Student: The target is MafB from Pseudomonadota, possibly just one domain of it: MAGGNKSLKIGTQSVEKSTGRTIPNNLKEQLAMEEVKANPQGKTPARIPPMSDTKNGWLAKDGWVKRVQNINKVEIHYIENTRTGEKTDFKFKD

The starting antibody Fv, numbered sequentially along each chain, is: VH: EVKLVESGGGLVKPGGSLKLSCAASGFTFSDAIMSWVRQSPEKRLEWVAEVQPDPDKKYYPDTVTGRFTISRDNAKNILYLEMSSLRSEDTAMYYCTRFEYDDDDLELLNYWGQGTLVTVSA VL: DILLTQSPASLSASVGETVTITCRASENVNIDFAWYQQKQGKSPQLLVYNAYKLAEGVPSRFSGSGSDTQFSLKINTLQPEDFGTYYCQHYYNNSQTFGGGTKLEIK

Computed backbone of the complex, before any changes:
């Protein structure tokens, strides 16, 4: 469906923000991402550098942490604000 | 290529002092979490010190607290371990290690040097 | 300090067998858990981190599992090069502890 979005650009109000790949390569990845978004159970591994994404405003001082969730050998990353509960920047680990 | 090269080990009497060095290359040393891990003659592994990129953030187990001091020279890419009040149970091979995640890919960066031997004996 | 109880202390097995080494933590260490192999005369080499993730270049016959307080390393189809000593490690929070080790001898 190359170019389909170019003819229907009007009215799109929610573009998911992400710093990585959001398009699944196969059905396995699609189902894994749907599960993570529906039931986020990601954990933050120790020794991850504090969040410092100033371009998007995702800073550790504001409560943002990286989460990692593995479903059926599909590793998915997202960020969570521990003060508000907001979760965003869902992406596949390549 | 990441390299960690320890030096400064040797024979020392109980109660003595020794300063170990670890020369680091192949990565941005000032951004890394650095640690010392020792291995006894009985092959037991023990972590003995850690310093974060912020050089004031240092951590030690109870077994060495007050006797060992970790430090770093970010200009020279050298990690140090100052050991004092040494005891026979401090006899071990001392390894310099890097142990942290890459922030983009979450690949664990785990590197060990070859070690330097410290022997504490009367 | 968080203690790690690693078992067994020694293990003898034939080439082609499957072996499992276990480690129990005295407190919850989340998934901040690793396994190392050490060959004689060498520094330890990382096998598994994040409880389940294989380090770069590690053969797929190795696998890690567990979380919180109970962890296992499994070696399927044991090869002659797998002999050596294995250590578990937690790196939870700002500390580290290693297990006592498991010496794996190939018959």
């Amino acid at each position: 469906m190359a170019g389909g979005n170019k003819s229907l650009k009007i009215g799109t109000q929610s573009v998911e923000k992400s710093t990585g790949r959001t398009i699944p390569n196969n059905l396995k990845e699609q189902l894994a991402m749907e599960e993570v978004k529906a039931n986020p159970q990601g954990k933050t591994p120790a020794r991850i550098p504090p969040m410092s994404d100033t371009k998007n405003g995702w800073l550790a001082k504001d409560g943002w942490v990286k989460r990692v969730q593995n479903i059926n050998k599909v590793e998915i990353h997202y960020i969570e604000n521990t003060r508000t509960g907001e979760k965003t920047d869902f992406k596949f680990k390549d | 290529e990441v390299k960690l090269v320890e030096s400064g080990g040797g024979l020392v009497k109980p109660g003595g002092s020794l300063k170990l060095s670890c020369a680091a290359s192949g990565f941005t040393f000032s951004d890394a979490i650095m640690s010392w891990v020792r291995q006894s003659p009985e092959k037991r592994l023990e972590w003995v010190a850690e310093v974060q990129p912020d050089p004031d953030k240092k951590y030690y187990p109870d077994t060495v607290t007050g006797r060992f001091t970790i430090s770093r020279d970010n200009a020279k890419n050298i990690l140090y371990l100052e050991m004092s009040s040494l005891r026979s149970e401090d006899t071990a091979m001392y390894y310099c290690t890097r142990f942290e995640y890459d922030d983009d890919d979450l690949e664990l960066l785990n590197y060990w040097g070859q070690g330097t031997l410290v022997t504490v004996s009367a | 300090d968080i203690l790690l109880t690693q078992s067994p202390a020694s293990l003898s097995a034939s080439v082609g067998e499957t072996v499992t080494i276990t480690c129990r933590a005295s407190e919850n260490v989340n998934i901040d858990f690793a396994w190392y192999q050490q060959k004689q005369g060498k520094s330890p080499q990382l096998l598994v981190y994040n409880a389940y993730k294989l380090a770069e270049g590690v053969p797929s016959r190795f696998s890690g599992s567990g979380s919180d307080t109970q962890f296992s390393l499994k070696i399927n189809t044991l090869q002659p090069e797998d002999f050596g000593t294995y250590y578990c490690q937690h790196y939870y929070n700002n500390s580290q502890t290693f297990g006592g080790g498991t010496k794996l001898e190939i018959k």

Tutor: Every structure and outcome here comes from computational prediction, with nothing measured in an assay.

Student: What happens with heavy-chain E to W at position 50 and F to V at position 99, plus light-chain I to E at position 31?

Tutor: The modelled interaction gets weaker, and no reliable pose emerges. Originally, heavy-chain E50 forms a salt bridge with target R47, F99 lies against that arginine, and light-chain I31 touches target K43. Losing the bridge may matter, but the three effects cannot be separated.

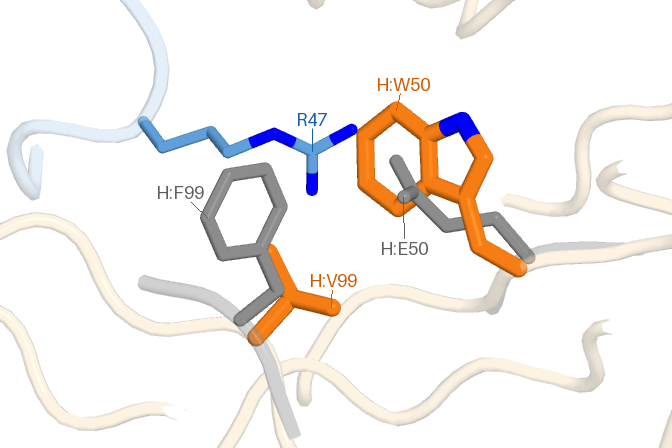
Heavy-chain E to W at position 50 and F to V at position 99 near target R47, on the earlier pose, with old side chains gray, new ones orange and the target blue. In every panel, a dashed line is a polar contact in that particular model; the description keeps to bonds found in a majority of the models.

Student: And light-chain N to D at position 30?

Tutor: This is predicted to strengthen binding and becomes the running best. N30 only grazes target K43 and T44, and D30 makes no lasting contact. Elsewhere, heavy-chain P53 and E100 gain contacts with target P50 and P49, respectively, so the benefit may be indirect.

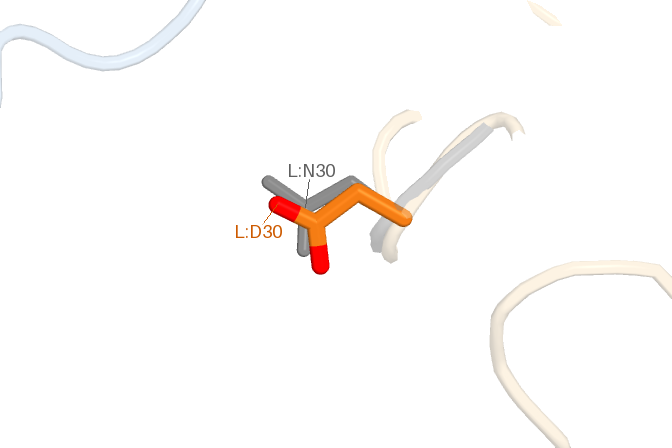
Light-chain N to D at position 30, on the new pose, with no target residue close enough to draw.

Student: What about heavy-chain E to P at position 100, D to F at position 105 and L to Y at position 106?

Tutor: Predicted binding weakens sharply, with no dependable pose. In CDR-H3, E100 normally touches target P49, D105 brushes K93, and L106 rests on I48 and H77. Proline could distort the loop, or the rings could crowd it.

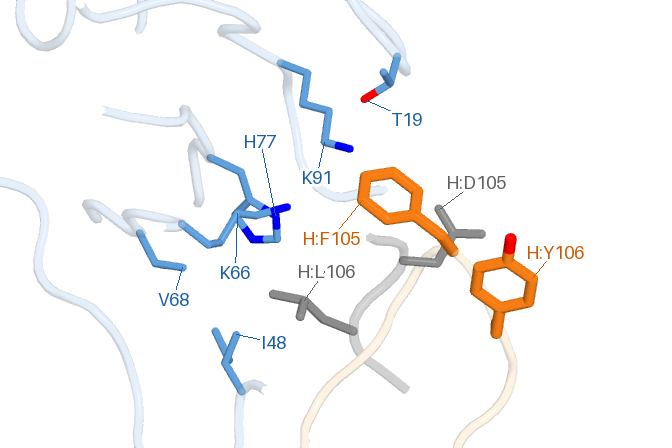
Heavy-chain L to Y at position 106 and D to F at position 105, on the earlier pose, near target I48, K66, V68 and H77.

Student: Suppose only heavy-chain position 106 changes, from L to M?

Tutor: Predicted binding is essentially unchanged, so leucine stays. Methionine keeps target I48 and H77 and also reaches P45 and K93. Either flexible hydrophobic side chain seems adequate.

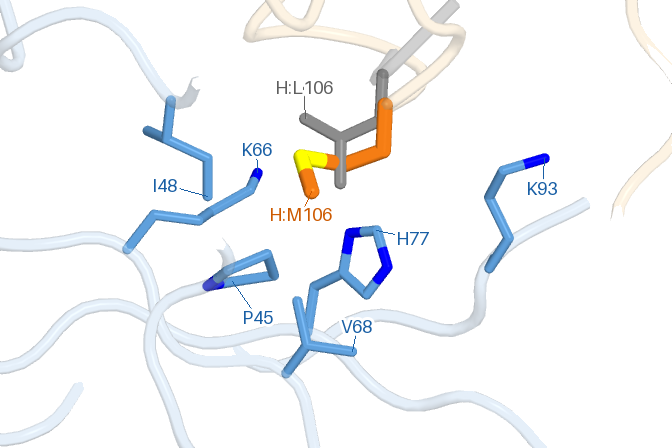
Heavy-chain L to M at position 106, with target P45, I48, H77 and K93.

Student: How about heavy-chain E to D at position 50, P to L at position 53 and D to S at position 104?

Tutor: Together they are predicted to weaken binding. D50 still pairs with target R47, and L53 still touches target P50. D104's backbone hydrogen bond to target K66 gives way to glancing contact from serine. Removing an acid near lysines could hurt, though no substitution is isolated.

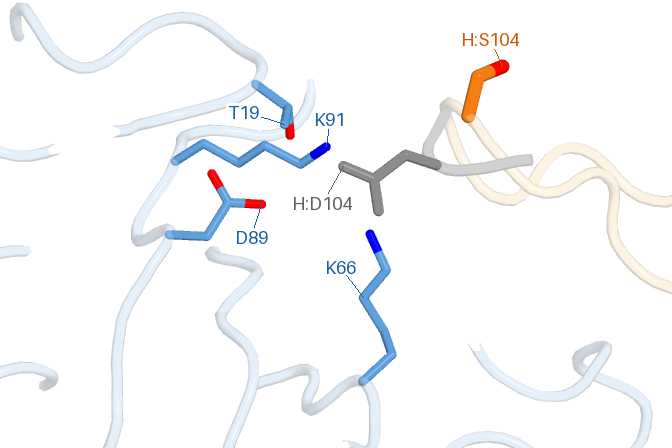
Heavy-chain D to S at position 104, with target T19, K66, D89 and K91.

Student: What comes of light-chain I to F at position 31, D to N at position 32 and Y to S at position 92?

Tutor: The modelled interaction gets much stronger, making this design the running best. In CDR-L1, I31 had no stable contact, whereas F31 lies against target K43, P45 and V68, whose hydrocarbon portions suit a ring. N32 hydrogen-bonds to the backbone of target A46, which D32 only skimmed. S92 just brushes A46 and R47.

The pose also shifts. Light-chain Y52 meets target N70 and hydrogen-bonds to E75, and heavy-chain D105 settles against K93, while the heavy-chain P53 and E100 contacts disappear. This design alone cannot apportion credit.

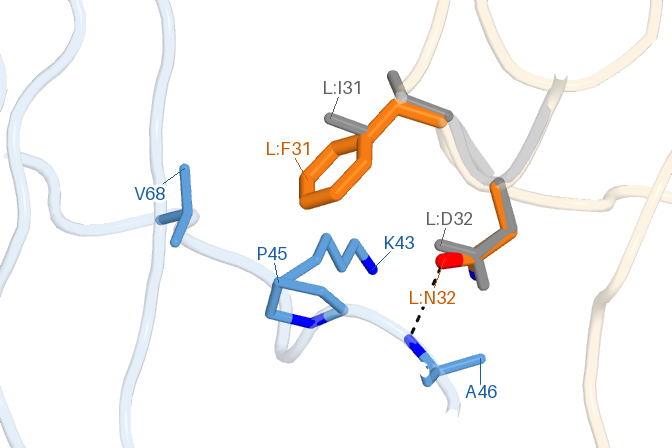
Light-chain I to F at position 31 and D to N at position 32, on the new pose, with target K43, P45, A46 and V68.

Student: What if light-chain position 32 goes back from N to D?

Tutor: That is predicted to weaken binding greatly. Aspartate keeps the hydrogen bond to target A46, but neighboring light-chain F31 loses target K43 and P45. I infer that a neutral amide fits better here and helps seat the ring.

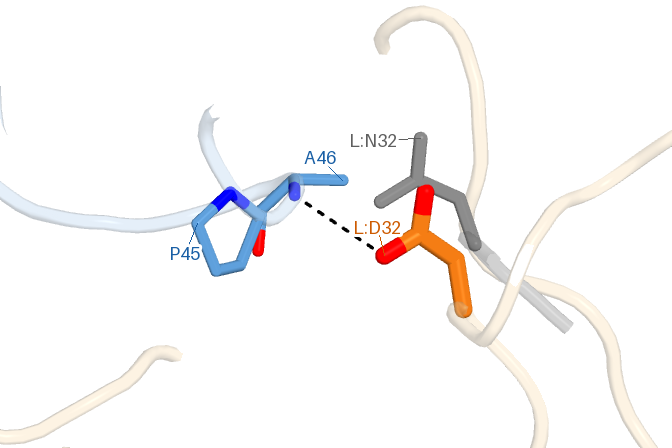
Light-chain N to D at position 32, with target P45 and A46.

Student: And heavy-chain F to W at position 99?

Tutor: The modelled interaction holds about level, and F99 stays. Both rings lie against target R47, although light-chain N93 loses its backbone hydrogen bond to it. The larger ring apparently fits without adding anything.

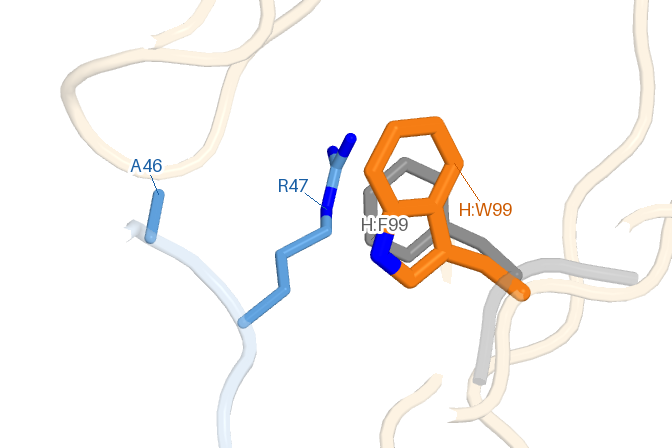
Heavy-chain F to W at position 99, with target A46 and R47.

Student: What does heavy-chain I to Y at position 33 do?

Tutor: Predicted binding falls steeply. Tyrosine touches target R47 as isoleucine does, but light-chain Y91 and N93 lose their backbone hydrogen bonds to that arginine. The extra bulk may push R47 out of place, and new CDR-H3 contacts do not compensate.

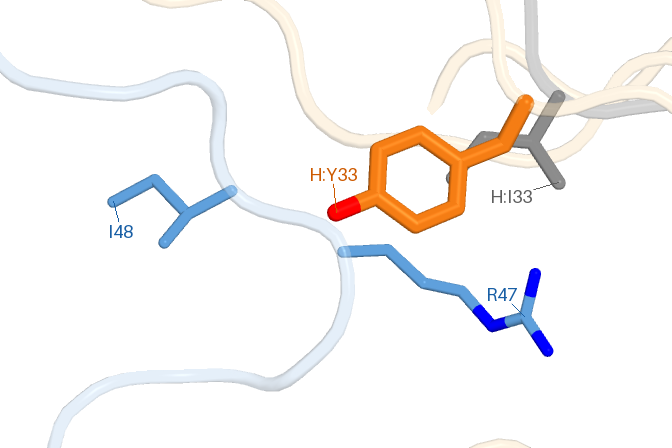
Heavy-chain I to Y at position 33, with target R47 and I48.

Student: What about light-chain D to S at position 30, F to T at position 31 and N to L at position 32?

Tutor: The modelled interaction becomes far weaker, without a trustworthy pose. In the running best, D30 touches target K43, F31 covers the patch around P45, and N32 bonds to A46. Removing the charge, ring and amide together leaves their separate costs unknown.

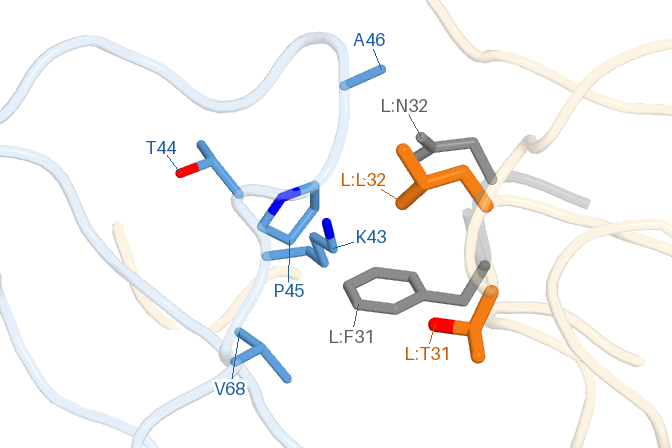
Light-chain F to T at position 31 and N to L at position 32, on the earlier pose, near target K43, P45, A46 and V68.

Student: And light-chain F to G at position 31 alone?

Tutor: A large loss of binding is predicted. Glycine has no side chain to cover target K43, P45 and V68. The pose shifts, and light-chain Y52 leaves target N70 and E75, suggesting that the ring helps hold the whole arrangement.

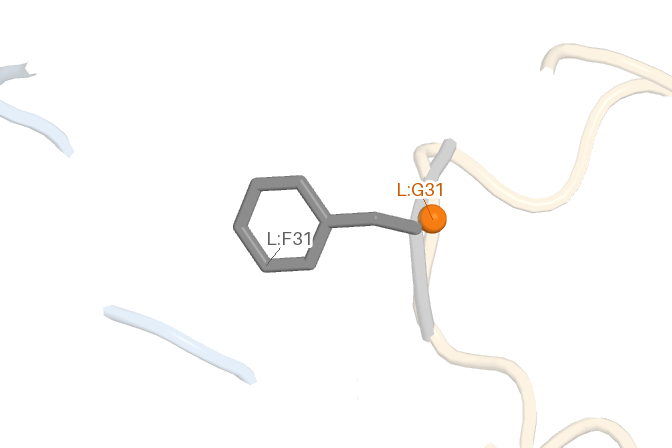
Light-chain F to G at position 31, on the new pose, with no target residue close enough to draw.

Student: How does heavy-chain Y to F at position 101 fare alongside light-chain N to G at position 32 and Y to L at position 91?

Tutor: Predicted binding is much weaker, and no pose is convincing. Heavy-chain Y101 normally lies along target P45, R47 and I48, while light-chain N32 bonds to A46 and the Y91 backbone to R47. Losing the amide is one plausible cause, but all three substitutions border the same target loop.

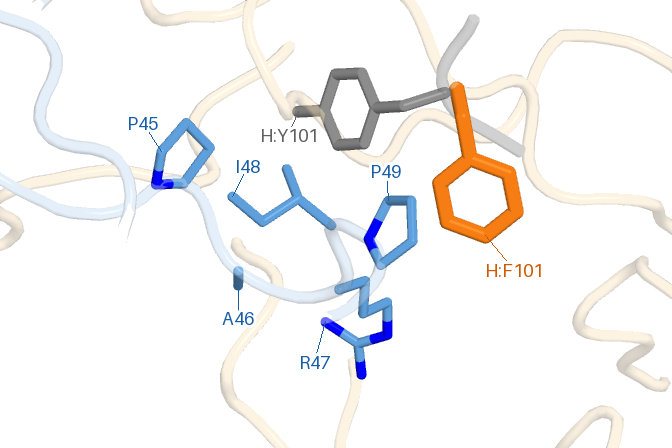
Heavy-chain Y to F at position 101, on the earlier pose, near target P45, A46, R47, I48 and P49.

Student: What about light-chain F to M at position 31?

Tutor: The modelled interaction weakens greatly. Methionine makes no sustained contact with phenylalanine's patch, and light-chain Y91 and N93 lose their bonds to target R47. Hydrophobicity alone seems insufficient, so a flat, rigid shape may matter.

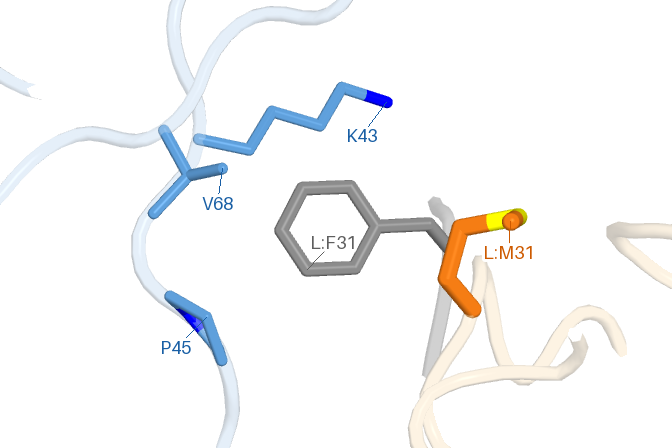
Light-chain F to M at position 31, with target K43, P45 and V68.

Student: And F to Y at that same light-chain position?

Tutor: This is predicted to weaken binding, though less than glycine or methionine. Tyrosine does not hold the patch either, and light-chain Y52 loses its packing against target E75. The added hydroxyl may be awkward to accommodate.

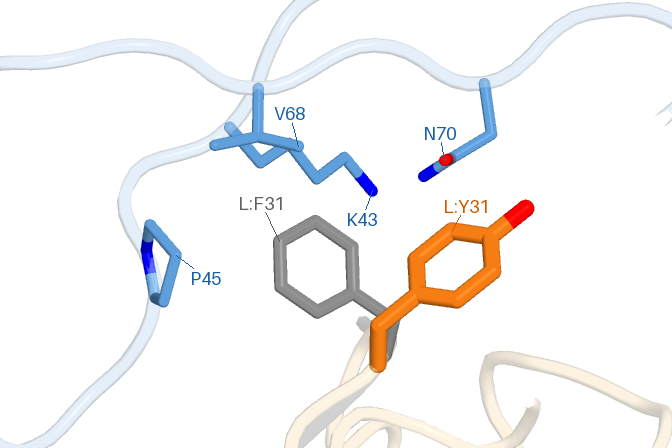
Light-chain F to Y at position 31, with target K43, P45, V68 and N70.

Student: What follows from heavy-chain I to V at position 33 and E to S at position 50, with light-chain N to Q at position 93?

Tutor: Binding is predicted to be far weaker, with no credible pose. All three original residues engage target R47, through packing, a salt bridge and a backbone hydrogen bond, respectively. The lost charge is a likely contributor, but it is not isolated.

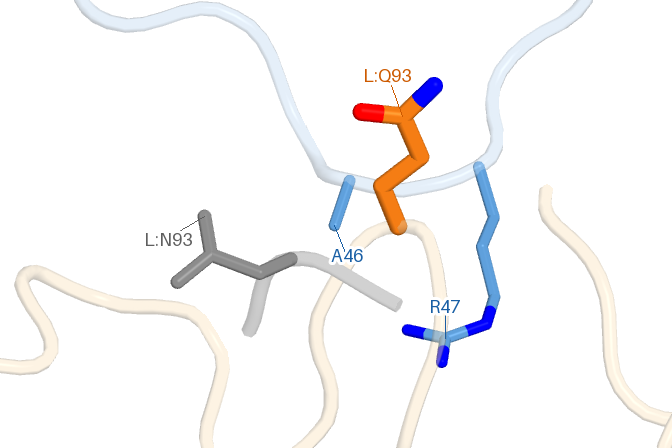
Light-chain N to Q at position 93, on the earlier pose, near target A46 and R47.

Student: And heavy-chain E to W at position 50 by itself?

Tutor: The modelled interaction gets much weaker, and again the pose is unresolved. Tryptophan removes the acidic partner of target R47 and adds bulk, either of which could disrupt the site.

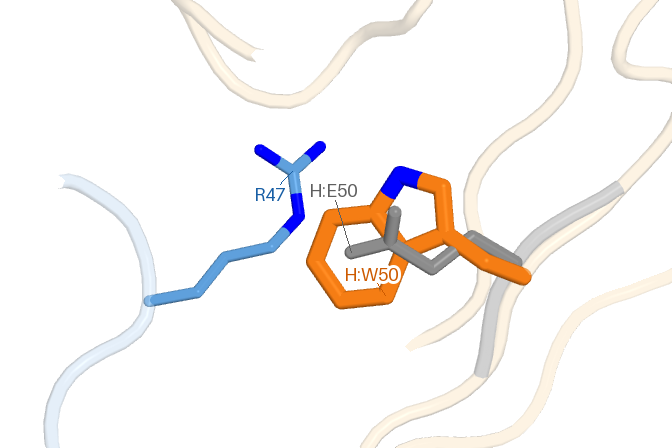
Heavy-chain E to W at position 50, on the earlier pose, near target R47.

Student: What about light-chain Y to L at position 91 alone?

Tutor: Predicted binding hardly moves, so Y91 stays. Leucine rests against target R47, and light-chain S92 supplies a backbone hydrogen bond in place of Y91's. This tolerance suggests that the earlier triple substitution containing L91 suffered from its other changes or their combination.

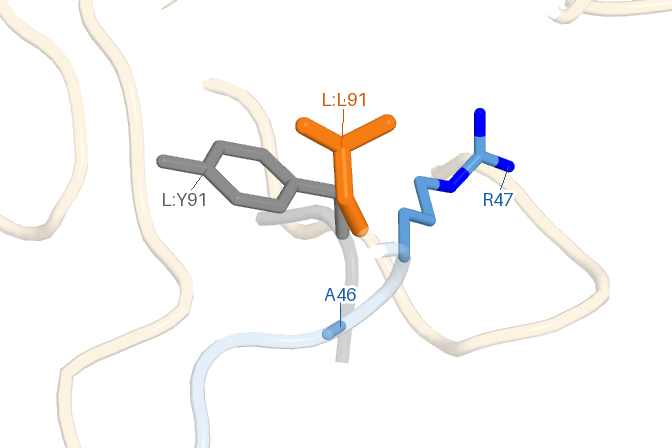
Light-chain Y to L at position 91, with target A46 and R47.

Student: Which design is best overall?

Tutor: It keeps the starting heavy chain and carries light-chain N to D at position 30, I to F at position 31, D to N at position 32 and Y to S at position 92. Its predicted binding is much stronger than the start's, with moderate confidence in the interface.

Its sequence is: VH: EVKLVESGGGLVKPGGSLKLSCAASGFTFSDAIMSWVRQSPEKRLEWVAEVQPDPDKKYYPDTVTGRFTISRDNAKNILYLEMSSLRSEDTAMYYCTRFEYDDDDLELLNYWGQGTLVTVSA VL: DILLTQSPASLSASVGETVTITCRASENVDFNFAWYQQKQGKSPQLLVYNAYKLAEGVPSRFSGSGSDTQFSLKINTLQPEDFGTYYCQHYSNNSQTFGGGTKLEIK

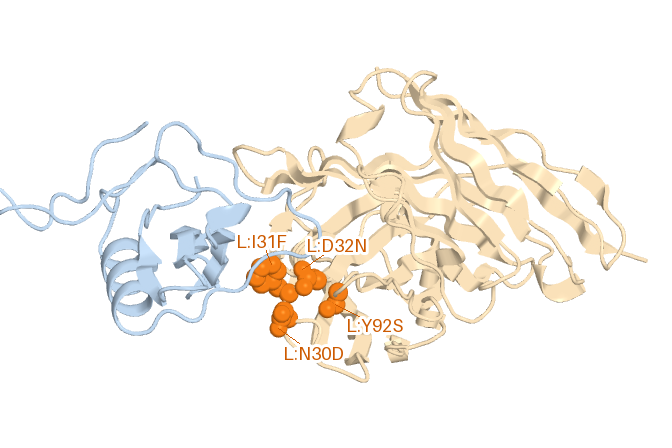
The whole final complex, with the target pale blue, the binder pale orange and side chains that differ from the start as orange spheres.

Student: So what does this target want from a binder?

Tutor: The predictions favor enclosing target R47 with an acid at heavy-chain position 50, a compact hydrophobic residue at 33 and an aromatic at 99, while the light-chain CDR-L3 backbone supplies hydrogen bonds. They favor light-chain phenylalanine at 31 against target K43, P45 and V68, and asparagine at 32 for the A46 backbone, with a less well explained preference for aspartate at 30.

Heavy-chain Y101 along target P45, R47 and I48, and light-chain Y52 and K53 at target E75, complete the main contacts, though none is tested alone. Heavy-chain position 106 accepts leucine or methionine, and light-chain position 91 tyrosine or leucine. The predictions argue against bulky rings at heavy-chain 33 or 50, an acid at light-chain 32, and replacing light-chain F31, even with tyrosine.